# A Nanobody Against an Actinomycete Transcriptional Regulator

The target is a helix-turn-helix transcriptional regulator from Actinomycetes, and the binder is a nanobody; residues are numbered sequentially along each chain.

Target sequence: MSTTVEPLTVTARRWAHGWELIISEDDATQVRSLAHARQQVRDYLDTIDPDTDHSEVEIRLIPEEGADQIEQARRARQEAEAAEAQAAQAIREVVADLRHRRGYSITDTAALLGLSRGRISQLEQARSRAA

Starting nanobody: QVQLVESGGGSVQAGGSLRLSCAASGQIDDIFTMGWFRQAPGKEREGVAALSTGTGRTYYADSVKGRFTVSLDNAKNTVYLQMNSLKPEDTALYYCAAQTGPFIRIGRPSLYDYWGQGTQVTVSA

Computed backbone of the complex, before any changes:
């Protein structure tokens, strides 16, 4: 029976009095709130296989409806965070190039990048620490 | 305390149909799951079908999927097992079982607290 040890994927289906937790075609359990879902599944595993320690089993809850939208939102957030980090690095590199390799003033560098003079100074300071 | 009484067993030829009934009485308000098990001579008891009394979701052993249907009449507190396209391999003593715990696993008799006496189903070739 217990064939999916890590991670164990459990489908959550909303119904009138709570959530059905579908572990496989052959087994399920229920909770009133998903806050208790992982413990309920762990209690199930302890009941059917009492000789195994299930405290470390990773339980992945996936709703029957809305799972694609949740995953799409999570992925978009990760991509935005990565893009933001790449842009921050690119700006630091441009500031270093303009300020030090080409010898432009802070004022001229700020004008070219559309940033304040204080922001150019911050970017130089942050680049120095990161290097 | 819960009492379970099965009925509807009998003999049929292969390809035939039977409908088993299981009437529940007593303190039935706490029942989460009702199910059917069967045991052929010389074999271990195996799960056949189960039904969640709350959600109405049904569960079936692979060997009976598409041929058997479990259902519940809440007004009569009776669960049914409609068995179609019967095979000689379906010959067994069929038990109704009930569970008050929240866990459903079709093939696990230890999860069931109450059992009926069984009804015989015999399918001849």
């Amino acid at each position: 029976m217990s064939t999916t040890v890590e991670p164990l994927t459990v489908t959550a289906r909303r119904w009138a009095h709570g959530w059905e937790l579908i572990i496989s075609e052959d087994d399920a359990t229920q909770v009133r709130s998903l806050a208790h879902a992982r413990q309920q599944v762990r209690d199930y595993l302890d009941t059917i296989d009492p000789d195994t320690d299930h405290s470390e089993v990773e339980i992945r809850l996936i709703p029957e409806e809305g799972a694609d939208q949740i995953e799409q939102a999570r992925r978009a957030r990760q991509e935005a965070e990565a893009a933001e980090a790449q842009a921050a690095q690119a700006i630091r590199e441009v500031v270093a190039d303009l300020r030090h390799r080409r010898g432009y003033s802070i004022t001229d560098t700020a004008a070219l990048l559309g940033l304040s003079r204080g922001r150019i100074s911050q970017l130089e300071q942050a680049r120095s620490r990161a290097a | 305390q819960v009492q379970l009484v099965e009925s509807g067993g009998g003999s049929v030829q292969a390809g035939g149909s039977l409908r088993l009934s299981c009437a529940a009485s007593g303190q039935i308000d706490d029942i989460f799951t009702m199910g059917w098990f069967r045991q052929a001579p010389g074999k271990e008891r195996e799960g056949v079908a189960a039904l969640s009394t709350g959600t109405g979701r049904t569960y079936y052993a692979d060997s009976v999927k598409g041929r058997f249907t479990v259902s519940l009449d809440n007004a009569k507190n009776t669960v049914y097992l409609q068995m179609n396209s019967l095979k000689p391999e379906d010959t067994a003593l069929y038990y109704c079982a009930a569970q008050t715990g929240p866990f459903i696993r079709i093939g696990r008799p230890s999860l069931y607290d109450y059992w009926g006496q069984g009804t015989q189903v015999t399918v001849s070739a």

Every structure described here, and the direction of every change in binding, was computed; no measurement has confirmed any of it.

## 1. Y59W and R108S

For Y59W with R108S, predicted binding to the target was higher, and both swaps were carried forward. In CDR2, Tyr59 had hydrogen-bonded to the target's Glu20 and rested against Asp26 and Ala28; Trp59 hydrogen-bonded to Asp26 and lay against Glu25. In CDR3, Arg108 had held the backbone of the target's Ile48, a contact Ser108 gave up. Elsewhere, the binder's Phe32 gained contact with Glu20, Ala28 and Thr29, and its Asp62 no longer sat near the like-charged Glu25. The added aromatic contact may have outweighed the loss at 108, though the two swaps were never separated.

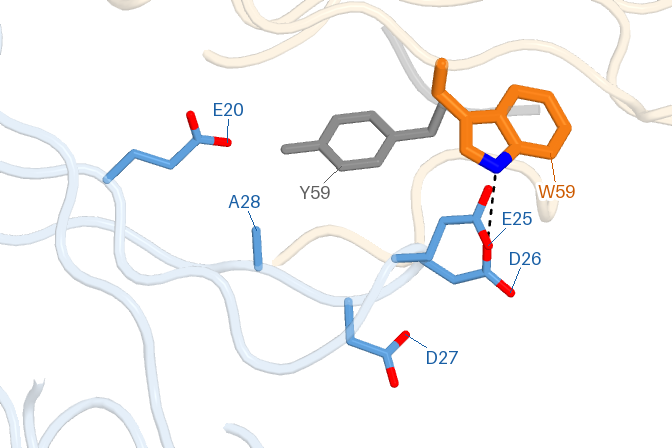
Close-up of Y59W, with the old side chain in gray, the new one in orange and the target's Glu20, Glu25, Asp26, Asp27 and Ala28 in blue. The close-ups each come from a single predicted structure, whose polar contacts are dashed; the description keeps to bonds found in a majority of the models.

## 2. P102L and I104F

Carrying P102L and I104F, the binder was probably a much weaker one than the current lead, which stayed unchanged. Both positions lie in CDR3. The backbone of Pro102 had hydrogen-bonded to the target's Thr29, while Ile104 had paired backbone to backbone with Ala28 and packed against it. The variant's predicted placement was too uncertain to show what replaced these contacts, so the structure cannot say which swap did the harm.

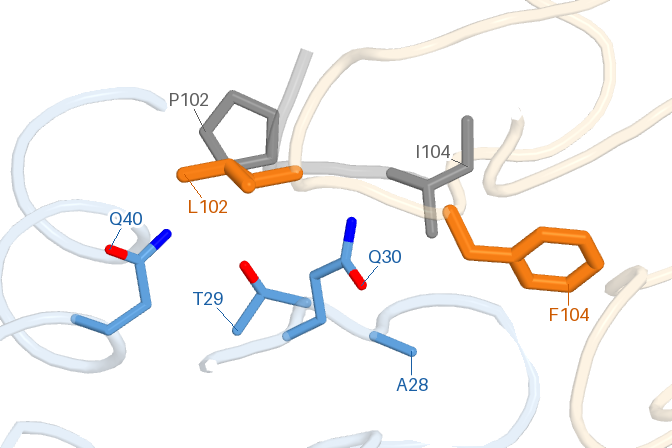
Close-up of P102L and I104F beside the target's Ala28, Thr29, Gln30 and Gln40.

## 3. F32P and F103N

With F32P and F103N in place, the binder appeared, by prediction, to fall far short of the current lead, and neither swap was kept. Phe32 in CDR1 had covered the target's Glu20, Ala28, Thr29 and Gln30. Phe103 in CDR3 had lain across Thr29, Gln40, Asp43, Tyr44 and Thr47. No reliable pose emerged for the variant. A likely reason is the loss of two aromatic rings at once, since proline and asparagine offer much less surface for packing.

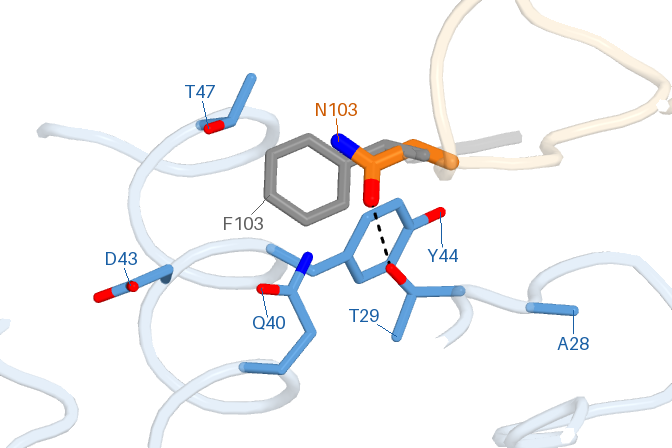
Close-up of F103N with the target's Ala28, Thr29, Gln40, Asp43, Tyr44 and Thr47.

## 4. I104F and I106F

With I104F and I106F, binding was predicted to improve, and the variant became the current lead. Phe104 kept the backbone pairing with the target's Ala28, packed on Asp26 as well as Ala28, and gained a backbone hydrogen bond to Tyr44. Phe106 kept its predecessor's contacts with Asp26: backbone pairing and side-chain packing. Around them, the side chains of the binder's Arg57 and Trp59 now hydrogen-bonded to the backbone of Glu25, and Arg105 touched Ile48, while Phe32 kept only its contact with Gln30. The larger ring at 104 probably helped by covering more of the target, but the swaps came as a pair.

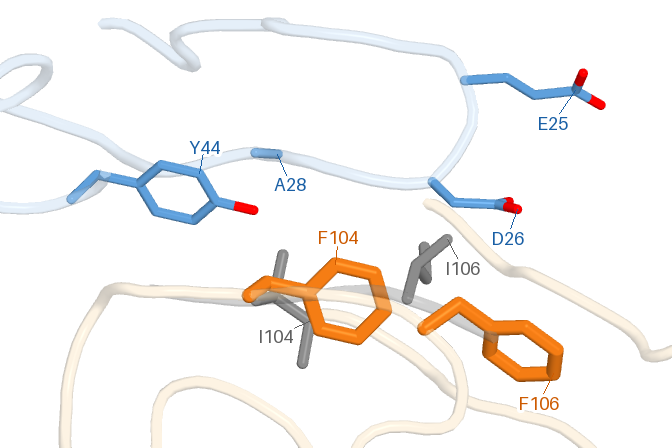
Close-up of I104F and I106F with the target's Glu25, Asp26, Ala28 and Tyr44.

## 5. F104S and F106Y

The variant with F104S and F106Y was likely a looser binder than the current lead, so both phenylalanines stayed. Ser104 preserved the backbone pairing with the target's Ala28 but lost the packing on Asp26 and Ala28 and the hydrogen bond to Tyr44. Tyr106 kept every contact with Asp26 and added one with Ala28. In CDR2, Arg57 and Trp59 let go of the Glu25 backbone, turning to Glu20 and Asp26 respectively. The contacts point to position 104, where serine is too small and polar to replace a phenyl ring.

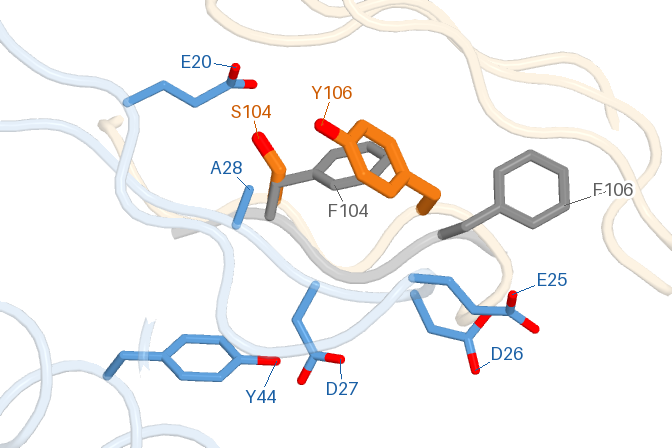
Close-up of F104S and F106Y with the target's Glu20, Glu25, Asp26, Asp27, Ala28 and Tyr44.

## 6. P102V and F103L

Following P102V and F103L, this binder was predicted to bind the target far more weakly, and the lead was unchanged. Pro102 had supplied its backbone hydrogen bond to the target's Thr29, and Phe103 had packed among Gln40, Asp43, Tyr44 and Thr47. The new contacts could not be read with any confidence. Leucine is greasy but has no ring, which may matter beside Tyr44; valine's share of the damage is unknown.

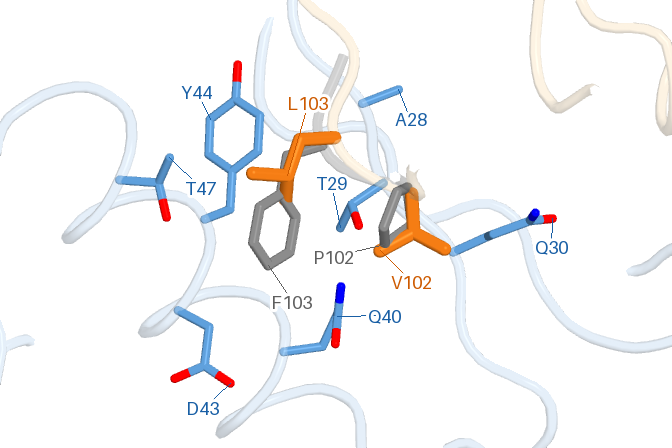
Close-up of P102V and F103L with the target's Ala28, Thr29, Gln30, Gln40, Asp43, Tyr44 and Thr47.

## 7. T55W and F106K

For T55W with F106K, predicted binding to the target was much lower, and neither swap was adopted. Thr55 in CDR2 had nestled against the target's Trp15 and Glu20, and Phe106 had both paired with and packed on Asp26. The variant's pose was unreliable. Lysine's positive charge might seem suited to Asp26, but any such gain was evidently not enough to offset losing the ring at 106 and placing a much bulkier side chain at 55.

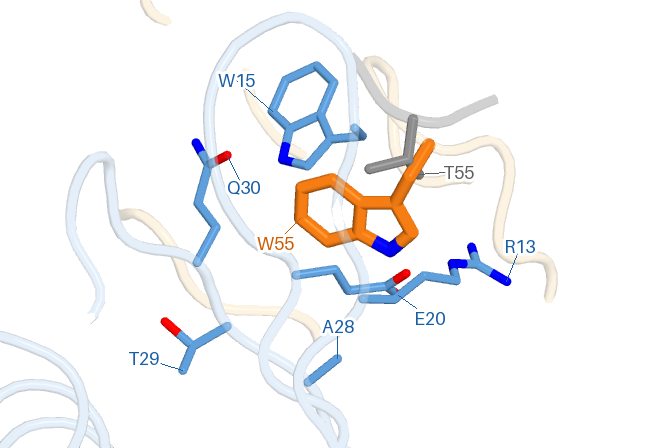
Close-up of T55W with the target's Arg13, Trp15, Glu20, Ala28, Thr29 and Gln30.

## 8. F104I and F106V

Carrying F104I and F106V, the binder was probably far weaker than the current lead, which kept its two phenylalanines. Ile104 still paired with the target's Ala28 and packed on it, but lost both Asp26 and the hydrogen bond to Tyr44. Val106 kept the same listed contacts with Asp26 as Phe106. The side chains of Ser52 and Trp59 picked up hydrogen bonds to Glu20 and Asp26, while Trp59 released the Glu25 backbone. Those new polar contacts apparently did not make up for the lost aromatic surface.

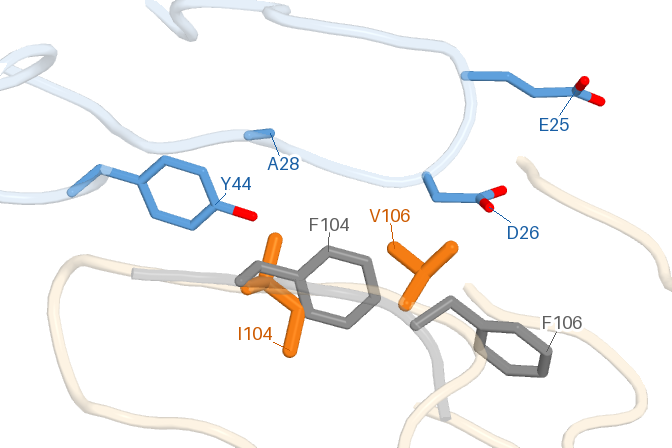
Close-up of F104I and F106V with the target's Glu25, Asp26, Ala28 and Tyr44.

## 9. S52N and F106I

With S52N and F106I in place, the binder appeared, by prediction, to underperform the current lead by a wide margin, and both swaps were dropped. Ser52 in CDR2 had made no lasting contact with the target, whereas Phe106 had packed on Asp26 and paired with its backbone. The variant had no dependable pose. Losing the ring at 106 is one plausible cause, although the starting nanobody carried isoleucine there, alongside a different residue at 104.

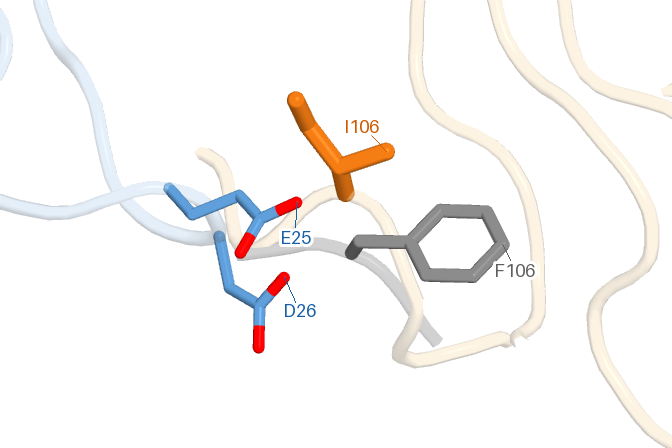
Close-up of F106I with the target's Glu25 and Asp26.

## 10. R57E and F103I

With R57E and F103I, binding was predicted to weaken greatly, and the lead stood. Arg57 in CDR2 had formed a salt bridge with the target's Glu20 and a side-chain hydrogen bond to the backbone of Glu25. Phe103 had packed on Gln40, Asp43, Tyr44 and Thr47. No settled arrangement was predicted for the replacements. Glutamate reverses the charge facing an acidic patch, so repulsion is a likely contributor, together with the lost ring at 103.

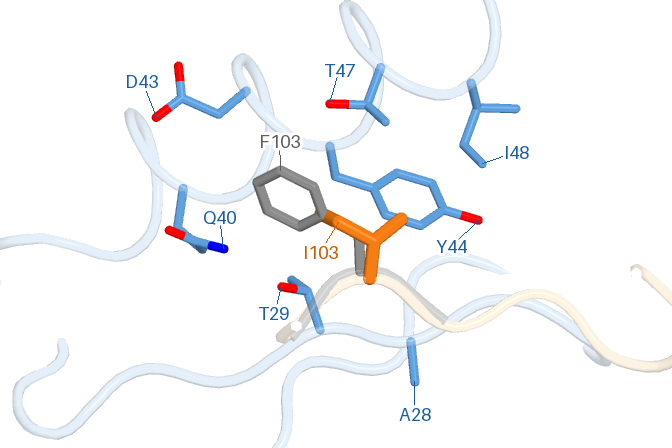
Close-up of F103I with the target's Ala28, Thr29, Gln40, Asp43, Tyr44, Thr47 and Ile48.

## 11. F103M and F104W

The variant with F103M and F104W was likely a much looser binder than the current lead, so neither swap was retained. Phe103 had filled its place among the target's Gln40, Asp43, Tyr44 and Thr47, and Phe104 had packed on Asp26 and Ala28 while its backbone bonded to Ala28 and Tyr44. The predicted pose was again too vague to interpret. Tryptophan keeps an aromatic group at 104, so the ring lost at 103 is a reasonable suspect, but tryptophan's extra bulk is another.

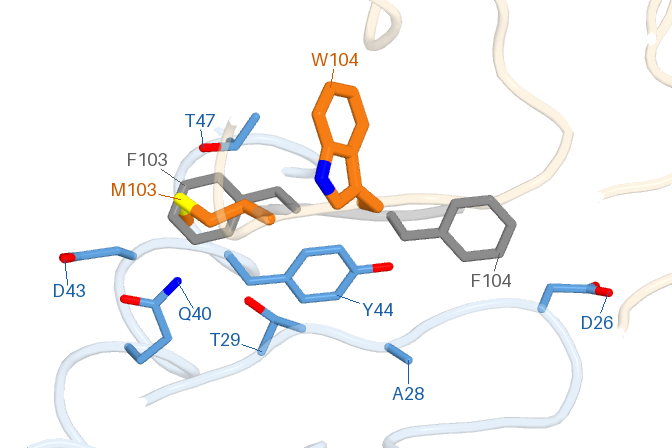
Close-up of F103M and F104W with the target's Asp26, Ala28, Thr29, Gln40, Asp43, Tyr44 and Thr47.

## 12. G101N and P109E

Following G101N and P109E, this binder was predicted to bind the target more strongly, and both swaps joined the current lead. Neither Gly101 nor Pro109, both in CDR3, had made a steady contact with the target, and neither did Asn101 or Glu109. The contacts therefore do not explain the gain, and nothing separates one swap's effect from the other's.

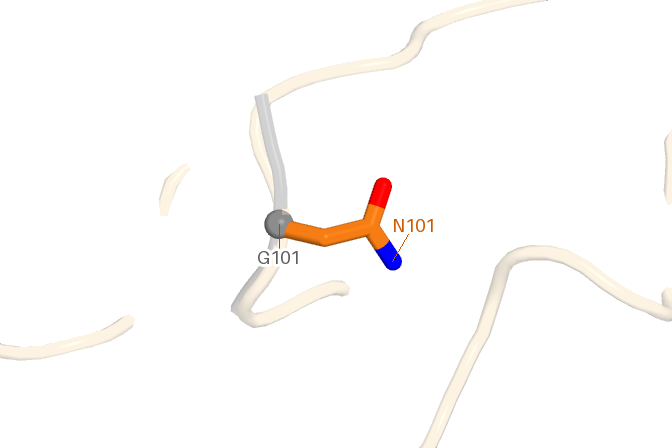
Close-up of G101N, with no target residue near enough to be drawn.

## 13. P102N and F104L

For P102N with F104L, predicted binding to the target was much lower, and the lead was left as it was. Asn102 kept the backbone hydrogen bond to the target's Thr29, and its side chain added others to Thr29, Gln40 and the backbone of Gln30. Leu104 kept its backbone bonds to Ala28 and Tyr44 but lost the packing on Asp26. Phe32 also left Gln30, and Arg57 exchanged the Glu25 backbone for contact with Ile22. Extra hydrogen bonds apparently could not compensate for the packing lost.

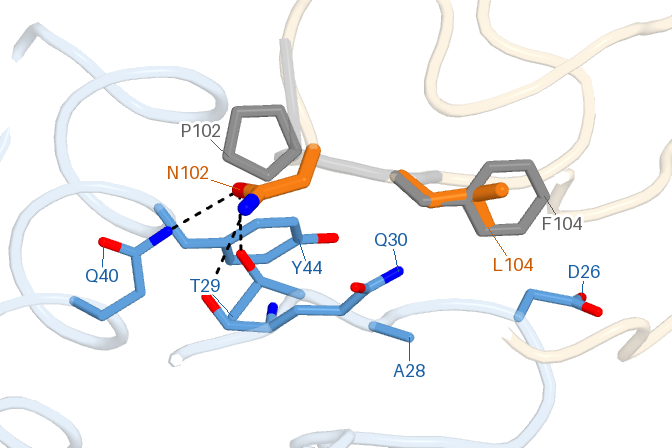
Close-up of P102N and F104L with the target's Asp26, Ala28, Thr29, Gln30, Gln40 and Tyr44.

## 14. P102V and F104M

Carrying P102V and F104M, the binder was probably weaker than the current lead, and neither swap was kept. Val102 held the backbone hydrogen bond to the target's Thr29 and added packing on Gln30. Met104 retained both backbone bonds, to Ala28 and Tyr44, but its side chain packed on Ala28 instead of Asp26. Framework Lys65 gained a salt bridge with Glu25, while Phe32 lost Gln30. Methionine is similar in size to phenylalanine but not aromatic, which may account for part of the decline.

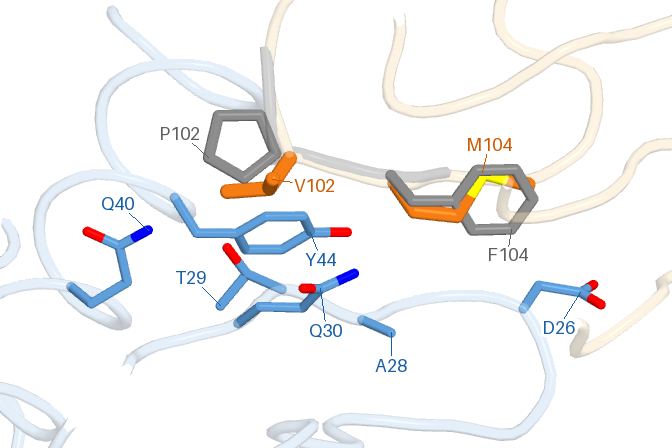
Close-up of P102V and F104M with the target's Asp26, Ala28, Thr29, Gln30, Gln40 and Tyr44.

## 15. F103L and F104A

With F103L and F104A in place, the binder appeared, by prediction, to fall well behind the current lead, which kept both rings. Phe103 had packed on the target's Gln40, Asp43, Tyr44 and Thr47; Phe104 had packed on Asp26 and bonded through its backbone to Ala28 and Tyr44. The variant's contacts could not be resolved. Two neighboring aromatic side chains were lost together, and alanine in particular leaves little to pack with.

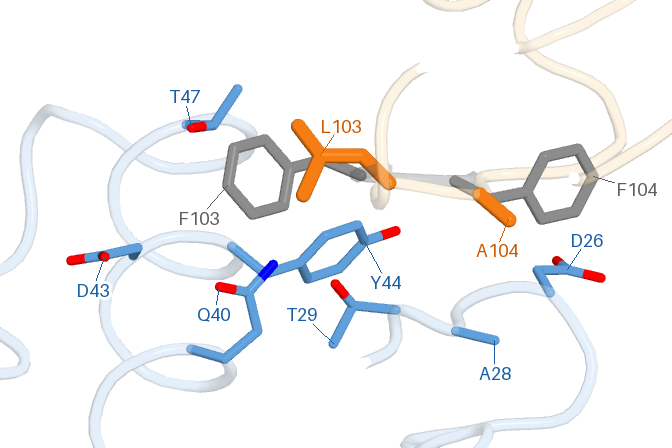
Close-up of F103L and F104A with the target's Asp26, Ala28, Thr29, Gln40, Asp43, Tyr44 and Thr47.

## 16. G54W and F106Y

With G54W and F106Y, binding was predicted to weaken greatly, and the lead was not replaced. Gly54 in CDR2 had only grazed the target's Trp15, and Phe106 had paired with and packed on Asp26. The pose was not trustworthy. Because tyrosine preserves the ring at 106, the large side chain forced in at 54 is a plausible culprit, though the pair was not tested apart.

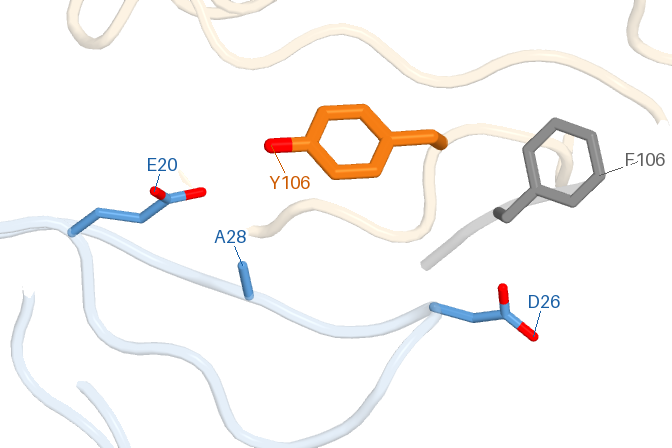
Close-up of F106Y with the target's Glu20, Asp26 and Ala28.

## The resulting design and what the target wants

The overall best was the variant from the twelfth trial, carrying Y59W, R108S, I104F, I106F, G101N and P109E, and predicted to bind far more strongly than the starting nanobody.

Final nanobody: QVQLVESGGGSVQAGGSLRLSCAASGQIDDIFTMGWFRQAPGKEREGVAALSTGTGRTWYADSVKGRFTVSLDNAKNTVYLQMNSLKPEDTALYYCAAQTNPFFRFGSESLYDYWGQGTQVTVSA

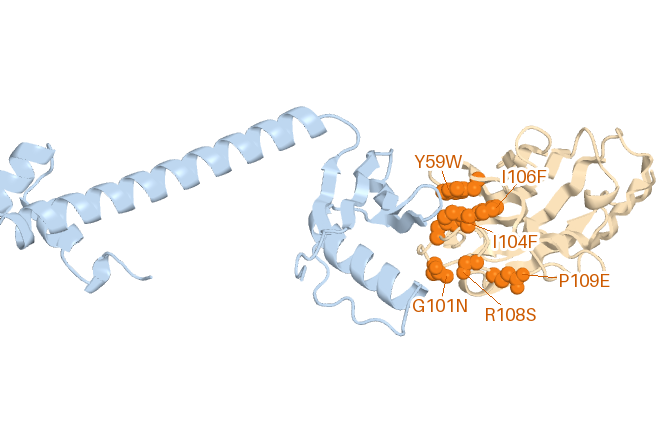
The whole final complex, with the target in pale blue, the binder in pale orange and the side chains that differ from the start as orange spheres.

The predictions favor a binder that meets this target with aromatic side chains in CDR3 and positive charge in CDR2. Position 103 wants phenylalanine, packed among the target's Gln40, Asp43, Tyr44 and Thr47: asparagine, leucine, isoleucine and methionine all accompanied large predicted losses, though always beside a second swap. Position 104 also favors phenylalanine, which packs on Asp26 while its backbone bonds to Ala28 and Tyr44. Smaller or non-aromatic replacements did worse even when some backbone bonds survived, and tryptophan was tried only alongside F103M. Phenylalanine at 106 is favored against Asp26, with less certainty, since its contacts changed little among the variants that could be read.

Proline at 102 is best left alone, as leucine, valine and asparagine all came with losses. In CDR2, Arg57 suits the acidic Glu20, and a negative charge there is best avoided. Trp59 fits beside Glu25 and Asp26, while large side chains at 54 and 55, near Trp15, look risky. The gain from Asn101 and Glu109 is worth keeping, but its cause remains open. Above all, the predictions caution against trading aromatic packing for a few more hydrogen bonds.